# Nineteen variants of a helical minibinder against an antitoxin

The target is the antitoxin component of a toxin-antitoxin system from *Lachnoanaerobaculum*, a ribbon-helix-helix domain protein. Antitoxins of this kind keep a partner toxin in check.

Target sequence: MNLEGIPKKLHKHVDNLRDQGIYITDEEVKDVYMYCLRKMEVAKVEKPEQYIELLYPDELRHYIIRHGINASTILRKMEESVCA

Starting binder, a minibinder of 94 residues: SKKKRKAMKDLKKLMKLIRKYLKDPDPQDAKLAKKIKKMAQNVVKKHGKNLSKKQLTLVKQAVKAGQIAENVSKIMPMSSKKRRKIRKKIFGNQ

Structure prediction before any mutation:
């Protein structure tokens, strides 16, 4: 699977997480990147390439912590198991 | 049975905690994730024999999810004062 459209210099942050056993899909990786771009566009950042290198690792961490890696899927399946 | 009813009660408590975690507007704290890990571990320990194979697997997955959130906080600590200032400028008060 490739991370086409994401600058190569940012791939190390994804690799670091995966090396530590933290699973994140390429789709999720791309979604976080696009989120960062949209926020910088709204904020009218003049040199987004400078800020993306600072922001992306923080937003990637935030995404992982916030979504608890499959927590919503776990909950849904638990609910199904109790209601059945 | 009384044991199975107790297992379901505690499983439902865990589900309530996970639901609260999913609604948490500040997940960077990871406190709820740690609580989920601890509660799920207790469910495995106390009720493993009284849960279905599917339910036990799901509870063990909840332990792992909580542990990963803790590990992320240790591996990738939040930012310096400078980075927080830049982040605030772009994302607002999040």

The starting design lays three of its helices on the target. On helix 1, Leu11, Met15 and Ile18 sit against the target's Leu75 and Met78, while Arg19 forms a salt bridge with the target's Glu79. Helix 3 runs past the target's Ile22, Arg61, Ile69 and Ile74. Helix 4 ends in Ile90 and Phe91, which nestle among the target's Tyr35, Lys39, Val45 and Leu55, and its Arg83 and Arg87 pair with the target's Asp58 and Glu59. The loop after helix 1 passes the target's His62.

No experiment stands behind what follows: the structures are computed, and so is the verdict on each variant. Each one is compared with the template, meaning the best design so far.

## 1. Q28T + P77W

With Q28T + P77W, the binder is predicted to hold the target far less firmly, so the template stays as it is. In the template, Gln28 hydrogen-bonds to the target's His62 from the loop after helix 1, and Pro77, in the loop before helix 4, only grazes the target's Arg61. The variant's pose is too uncertain to read new contacts from. Threonine is shorter than glutamine and may not reach the histidine, while tryptophan is a lot of bulk for a loop; the two effects can't be separated.

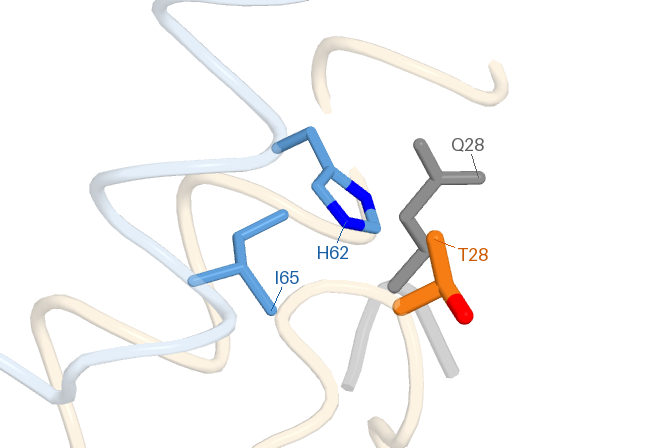
Close-up of Q28T near the target's His62 and Ile65, with the old side chain in gray, the new one in orange and the target's residues in blue. These views use one predicted model apiece and draw its polar contacts as dashes; the text counts only contacts that most of the models share.

## 2. Y21L + M78A + S79P

What Y21L + M78A + S79P does, basically, is boost predicted binding, and all three mutations enter the template. Position 21, on helix 1, rests against the target's Ile65 both before and after. Position 78, in the loop before helix 4, has no steady contact either way. Next to it, Ser79 hardly meets the target's Asp58, whereas Pro79 sits against it. Leucine is a natural partner for isoleucine, and proline may stiffen the loop, but nothing here shows which mutation matters.

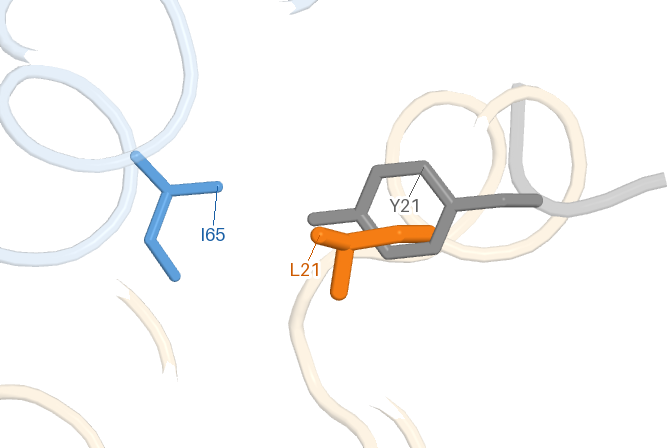
Close-up of Y21L beside the target's Ile65.

## 3. L11V + I75G + R87Y

The L11V + I75G + R87Y variant is predicted to bind the target less tightly than the template, which is kept. On helix 1, Leu11 covers the target's Met78; the shorter Val11 only brushes Val82. Near the end of helix 3, Ile75 lies on the target's Gln20 and Ile22, and glycine leaves nothing there. On helix 4, Arg87 gives up its salt bridge with the target's Glu59, though Tyr87 hydrogen-bonds to that residue and also touches Leu55. The likeliest reason is the hydrophobic surface lost at 11 and 75, but the three mutations came together.

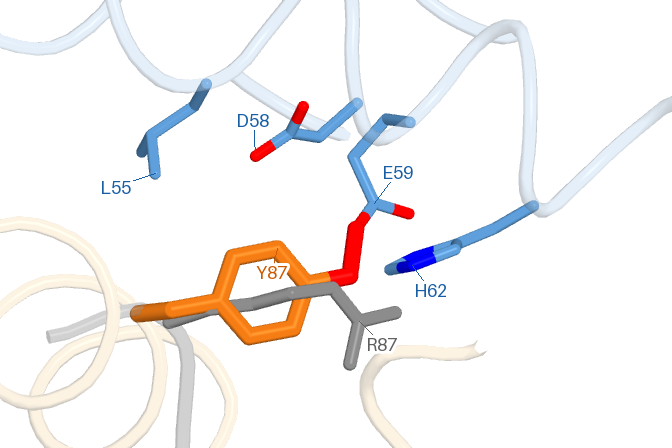
Close-up of R87Y with the target's Leu55, Asp58, Glu59 and His62.

## 4. D26Y + I75S + I86V

The D26Y + I75S + I86V substitution is predicted to be neutral with respect to affinity for the target, and the template is unchanged. Asp26, in the loop after helix 1, is at the edge of the target's His62; Tyr26 leans on Asp58 instead. Ser75 keeps only faint contact with the target's Leu17 and Gln20. On helix 4, Val86 still covers the target's Tyr51, as Ile86 did, and adds Leu55. The new contacts may make up for the weakened one at position 75.

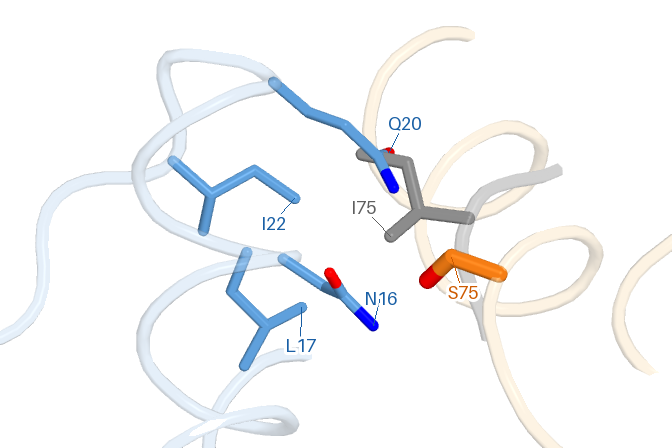
Close-up of I75S with the target's Asn16, Leu17, Gln20 and Ile22.

## 5. R19K + R87F + F91M

With R19K + R87F + F91M, the binder is predicted to hold the target just as firmly, and the template carries on. Lys19 still lies along the target's Leu75 but no longer pairs with Glu79. Phe87 trades the salt bridge with the target's Glu59 for contact with Tyr51, Leu54 and Leu55. Met91 leaves the target's Tyr35 and Leu55 and settles against Lys39, Met40 and Ala43. Hydrophobic contact seems able to stand in for charge pairing here, at least in this combination.

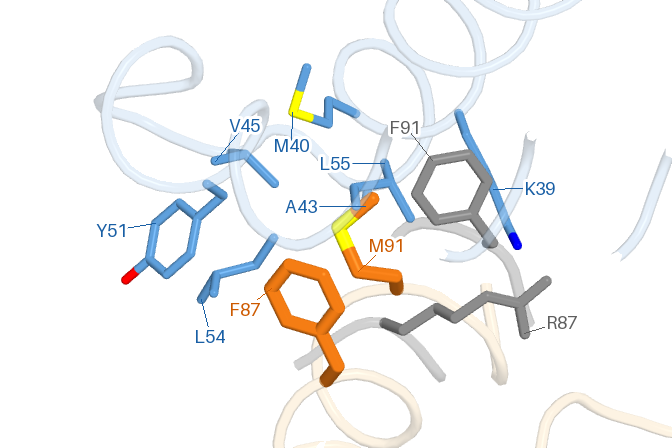
Close-up of F91M and R87F with the target's Lys39, Met40, Ala43, Val45, Tyr51, Leu54 and Leu55.

## 6. L11F + I86W

What L11F + I86W does, basically, is leave predicted binding as it was, so the template stands. Phe11 keeps Leu11's hold on the target's Met78 and reaches Val82 too. Trp86 keeps Tyr51 and adds Leu54. Meanwhile Ile90, further along helix 4, loses touch with the target's Met40 and Val45. The larger side chains probably gain surface in one place while the helix gives some up in another.

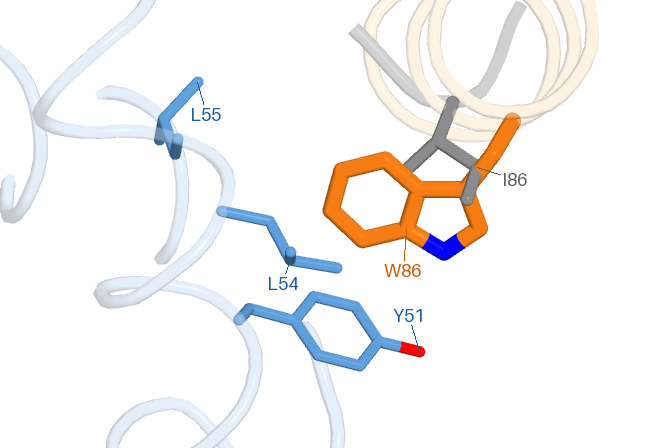
Close-up of I86W with the target's Tyr51, Leu54 and Leu55.

## 7. I68S + F91T

The I68S + F91T variant is predicted to bind the target less tightly than the template, which is retained. Ile68, on helix 3, sits against the target's Ile69, and serine scarcely reaches it. Phe91 spans the target's Tyr35, Cys36, Lys39, Leu55 and Glu59; Thr91 keeps only Lys39. Both mutations put a small, polar side chain where a large hydrophobic one had been, a plausible reason for the loss, though not one that can be pinned on either position.

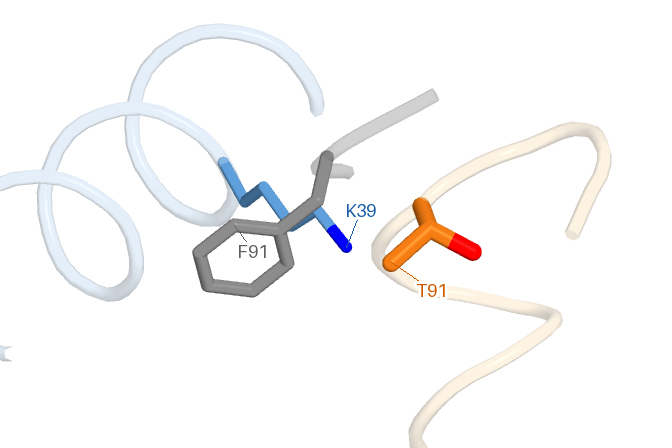
Close-up of F91T beside the target's Lys39.

## 8. P25V + V72D

The P25V + V72D substitution is predicted to reduce affinity for the target sharply, and the template is kept. Pro25, in the loop after helix 1, lightly meets the target's His62 and Arg66. Val72, on helix 3, is in closer contact, set against Ile22, Arg61 and Ile64. The variant's pose is not modelled with enough confidence to give new contacts. Asp72 could in principle attract Arg61, but it also places a charge beside two isoleucines, which is the likelier trouble. The part played by P25V remains unknown.

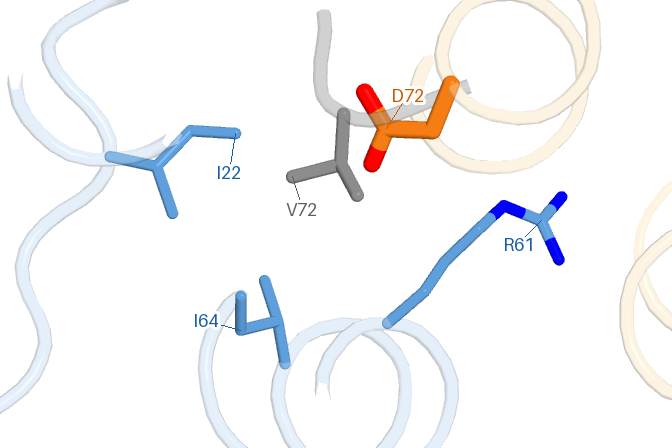
Close-up of V72D with the target's Ile22, Arg61 and Ile64.

## 9. F91I

With F91I, the binder is predicted to hold the target just as firmly, and the template remains. This mutation comes alone, so it speaks for itself. Ile91 keeps the target's Tyr35, Lys39, Leu55 and Glu59 and drops only Cys36. That suggests this spot on helix 4 needs hydrophobic bulk more than an aromatic ring.

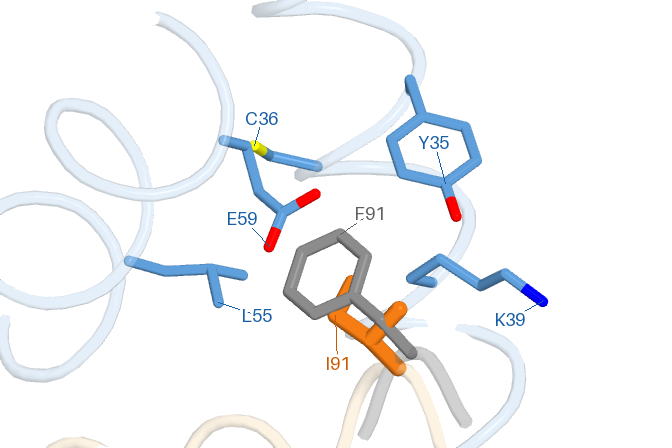
Close-up of F91I with the target's Tyr35, Cys36, Lys39, Leu55 and Glu59.

## 10. L22F

What L22F does, basically, is leave predicted binding as it was, and the template does not change. Leu22, near the end of helix 1, touches the target's Ala71, Ser72 and Leu75, and its backbone hydrogen-bonds to Arg66. Phe22 keeps the backbone bond and Ser72, but swaps Ala71 and Leu75 for the side of Arg66. The flat ring probably finds in the arginine what it loses on the other two residues.

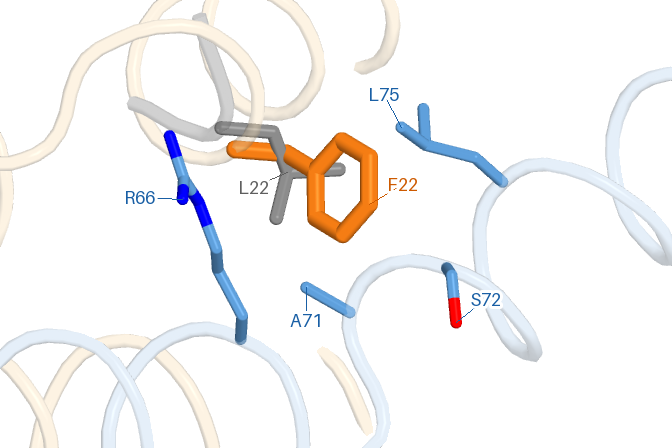
Close-up of L22F with the target's Arg66, Ala71, Ser72 and Leu75.

## 11. R83W

The R83W variant is predicted to bind the target about as tightly as the template, which holds its place. At the start of helix 4, Arg83 forms a salt bridge with the target's Asp58 and touches Leu54. Trp83 hydrogen-bonds to the same aspartate and spreads over Tyr51, Leu54 and Leu55. The wider hydrophobic contact may pay for the lost charge pair.

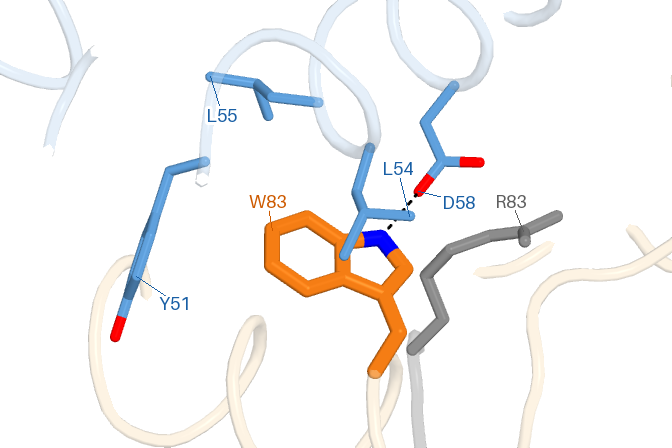
Close-up of R83W with the target's Tyr51, Leu54, Leu55 and Asp58.

## 12. K23I + V72Y

The K23I + V72Y substitution is predicted to reduce affinity for the target, so the template is kept. Position 23, at the end of helix 1, hardly meets the target's Arg66 with either side chain. On helix 3, Tyr72 still touches the target's Ile22 and Ile64 but loses Arg61. Tyrosine is much larger than valine and may fit poorly in this spot, though K23I came along with it.

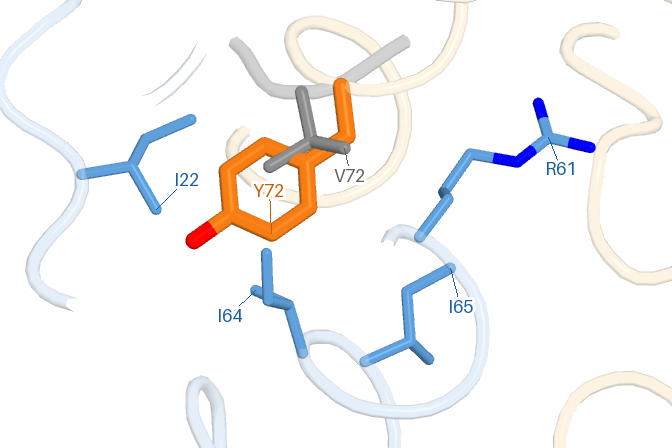
Close-up of V72Y with the target's Ile22, Arg61, Ile64 and Ile65.

## 13. A62W + R83Q + F91L

With A62W + R83Q + F91L, the binder is predicted to hold the target just as firmly, and the template is left alone. Ala62, on helix 3, skims the target's Ile74 and Met78; Trp62 presses against both. Gln83 keeps Leu54 but loses the salt bridge with Asp58. Leu91 stays with Lys39 and Leu55 and picks up Met40. Added hydrophobic contact at 62 may offset the lost charge pair.

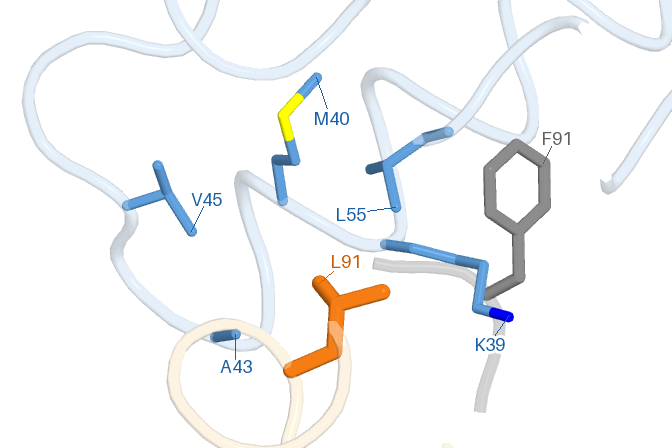
Close-up of F91L with the target's Lys39, Met40, Ala43, Val45 and Leu55.

## 14. L14E + R87S

What L14E + R87S does, basically, is leave predicted binding as it was, with the template unaltered. Position 14, on helix 1, only skirts the target's Met78, whether leucine or glutamate. Ser87 is too short to keep Arg87's salt bridge with the target's Glu59 and just grazes that residue and Leu55. Losing the pair has no visible cost, perhaps because a salt bridge must also repay the water stripped from its charges.

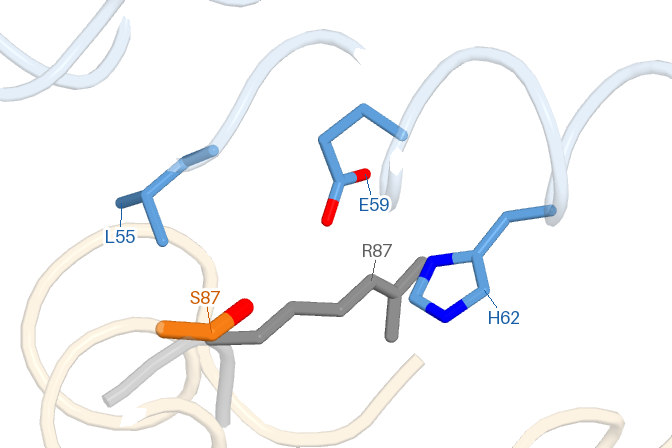
Close-up of R87S with the target's Leu55, Glu59 and His62.

## 15. R19A

The R19A variant is predicted to bind the target about as tightly as the template, which stays. Arg19, on helix 1, lies along the target's Leu75 and pairs with Glu79. Alanine ends the pairing and leaves a faint touch on the leucine. As the only mutation, it suggests that this salt bridge contributes little on balance.

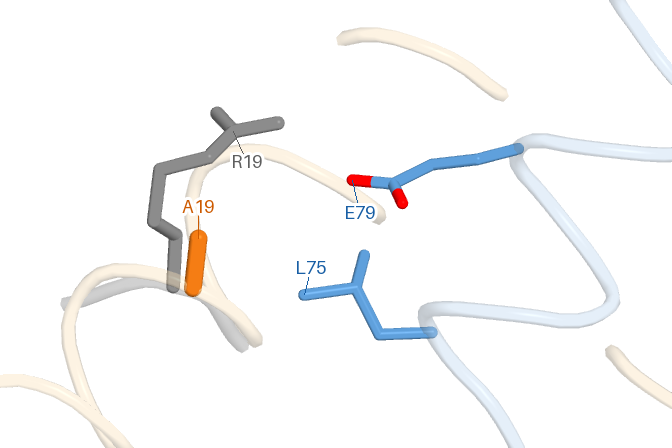
Close-up of R19A with the target's Leu75 and Glu79.

## 16. N71K + M76F

The N71K + M76F substitution is predicted to enhance affinity for the target, and both mutations join the template. On helix 3, Asn71 barely meets the target's Ile22; the side chain of Lys71 lies against it and hydrogen-bonds to the backbone of Gln20. In the loop that follows, Phe76 keeps Met76's contacts with the target's Leu17, Pro57, Leu60 and Arg61, including a hydrogen bond from its own backbone to Arg61, and adds His13. Longer reach at 71 and an aromatic ring at 76 both look helpful, but their shares are unknown.

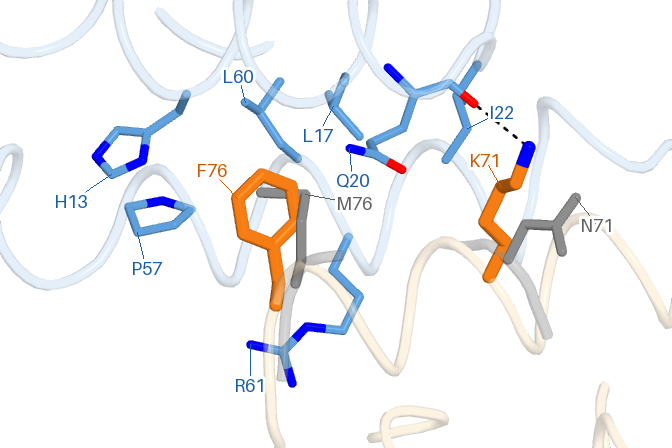
Close-up of M76F and N71K with the target's His13, Leu17, Gln20, Ile22, Pro57, Leu60 and Arg61.

## 17. K23A

With K23A, the binder is predicted to hold the target just as firmly, and the template is kept. Lys23 has no steady contact with the target, and Ala23 no more than skims Arg66. A side chain that does so little at the interface can probably be trimmed at no cost.

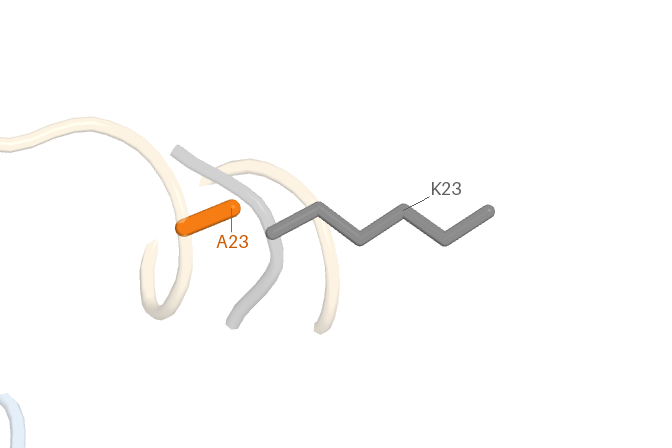
Close-up of K23A, where no target residue is close enough to be drawn.

## 18. L21Q + D24I

What L21Q + D24I does, basically, is leave predicted binding as it was, and the template goes on unchanged. Gln21 still rests on the target's Ile65, as Leu21 did. Position 24, in the loop after helix 1, hydrogen-bonds to the target's Arg66 through its backbone, and Ile24 retains that bond. Since the main contacts survive both mutations, a neutral result is unsurprising.

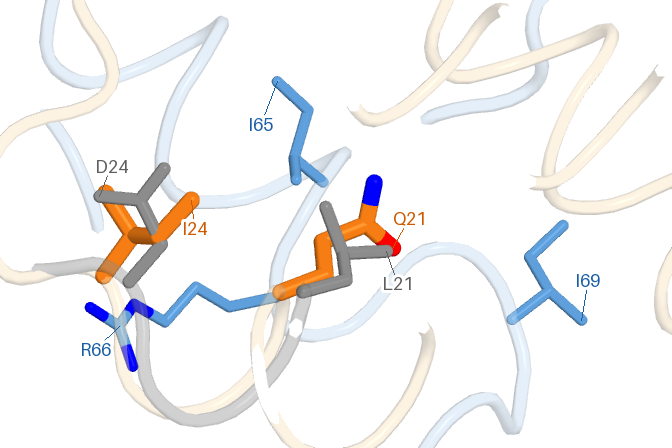
Close-up of L21Q and D24I with the target's Ile65, Arg66 and Ile69.

## 19. P27K

The P27K variant is predicted to bind the target far more tightly than the template, and the mutation is adopted. Pro27, in the loop after helix 1, touches the target's Ile65, whereas Lys27 has no steady contact at all. The gains lie nearby: the backbone of Gln28 now hydrogen-bonds to the target's Arg61, and Leu22 reaches Arg66. Replacing a rigid proline may let the loop settle better, but these contacts don't fully explain so large an effect.

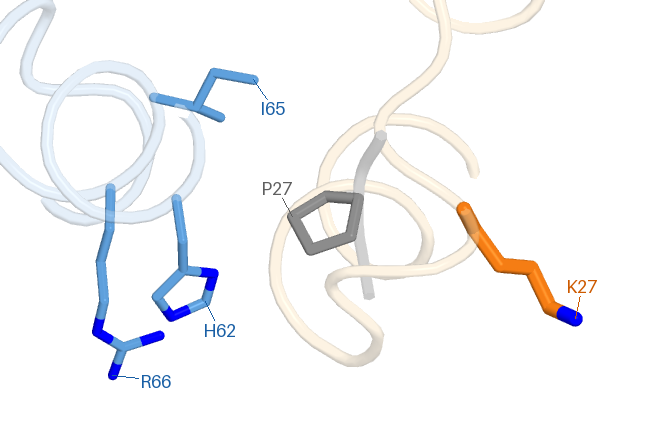
Close-up of P27K with the target's His62, Ile65 and Arg66.

## The final design

The best design is the one from the last variant. It carries Y21L, P27K, N71K, M76F, M78A and S79P, and is predicted to bind far more tightly than the starting design, with a confidently modelled interface.

Final binder: SKKKRKAMKDLKKLMKLIRKLLKDPDKQDAKLAKKIKKMAQNVVKKHGKNLSKKQLTLVKQAVKAGQIAEKVSKIFPAPSKKRRKIRKKIFGNQ

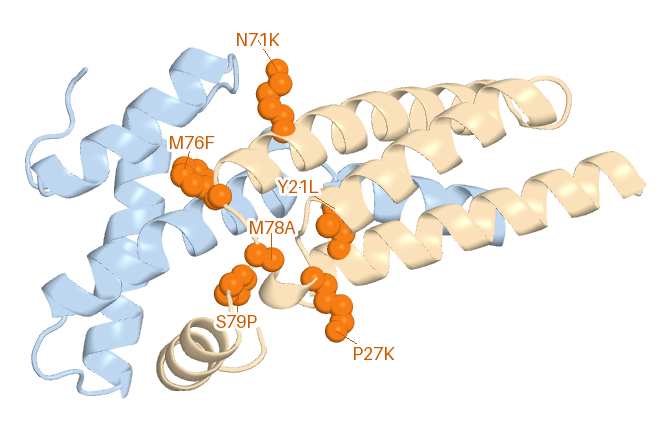
The whole final complex, with the target in pale blue, the binder in pale orange and the side chains that differ from the start as orange spheres.

## What this target wants from a binder

The predictions favor a hydrophobic core with a well-seated loop beside it. On helix 3, position 72 faces the target's Ile22 and Arg61 and seems to want a compact hydrophobic side chain: both variants that replaced valine, with aspartate or tyrosine, fared worse, though each carried a second mutation. Position 91 on helix 4 accepts phenylalanine or isoleucine, and leucine or methionine in combinations; threonine appeared only in a losing pair with I68S, so small polar residues are best avoided at both 68 and 91.

At position 76, an aromatic side chain among the target's His13, Leu17 and Pro57 looks favorable, as does a lysine at 71 that can reach the backbone of Gln20, though the two were only tried together. In the loop after helix 1, lysine is strongly favored over proline at 27, the clearest single gain. Gln28 is worth keeping, since its loss came with a steep drop, even if P77W shares the blame.

The charged rim is more forgiving. Arg19 can become alanine and Arg83 tryptophan without predicted cost, and Arg87 tolerates phenylalanine or serine in combinations. The target's acidic residues Asp58, Glu59 and Glu79 can therefore be paired with, but the predictions give little reason to rely on those salt bridges. Effort is better spent on hydrophobic fit and on the loop beside the target's Arg61 and His62.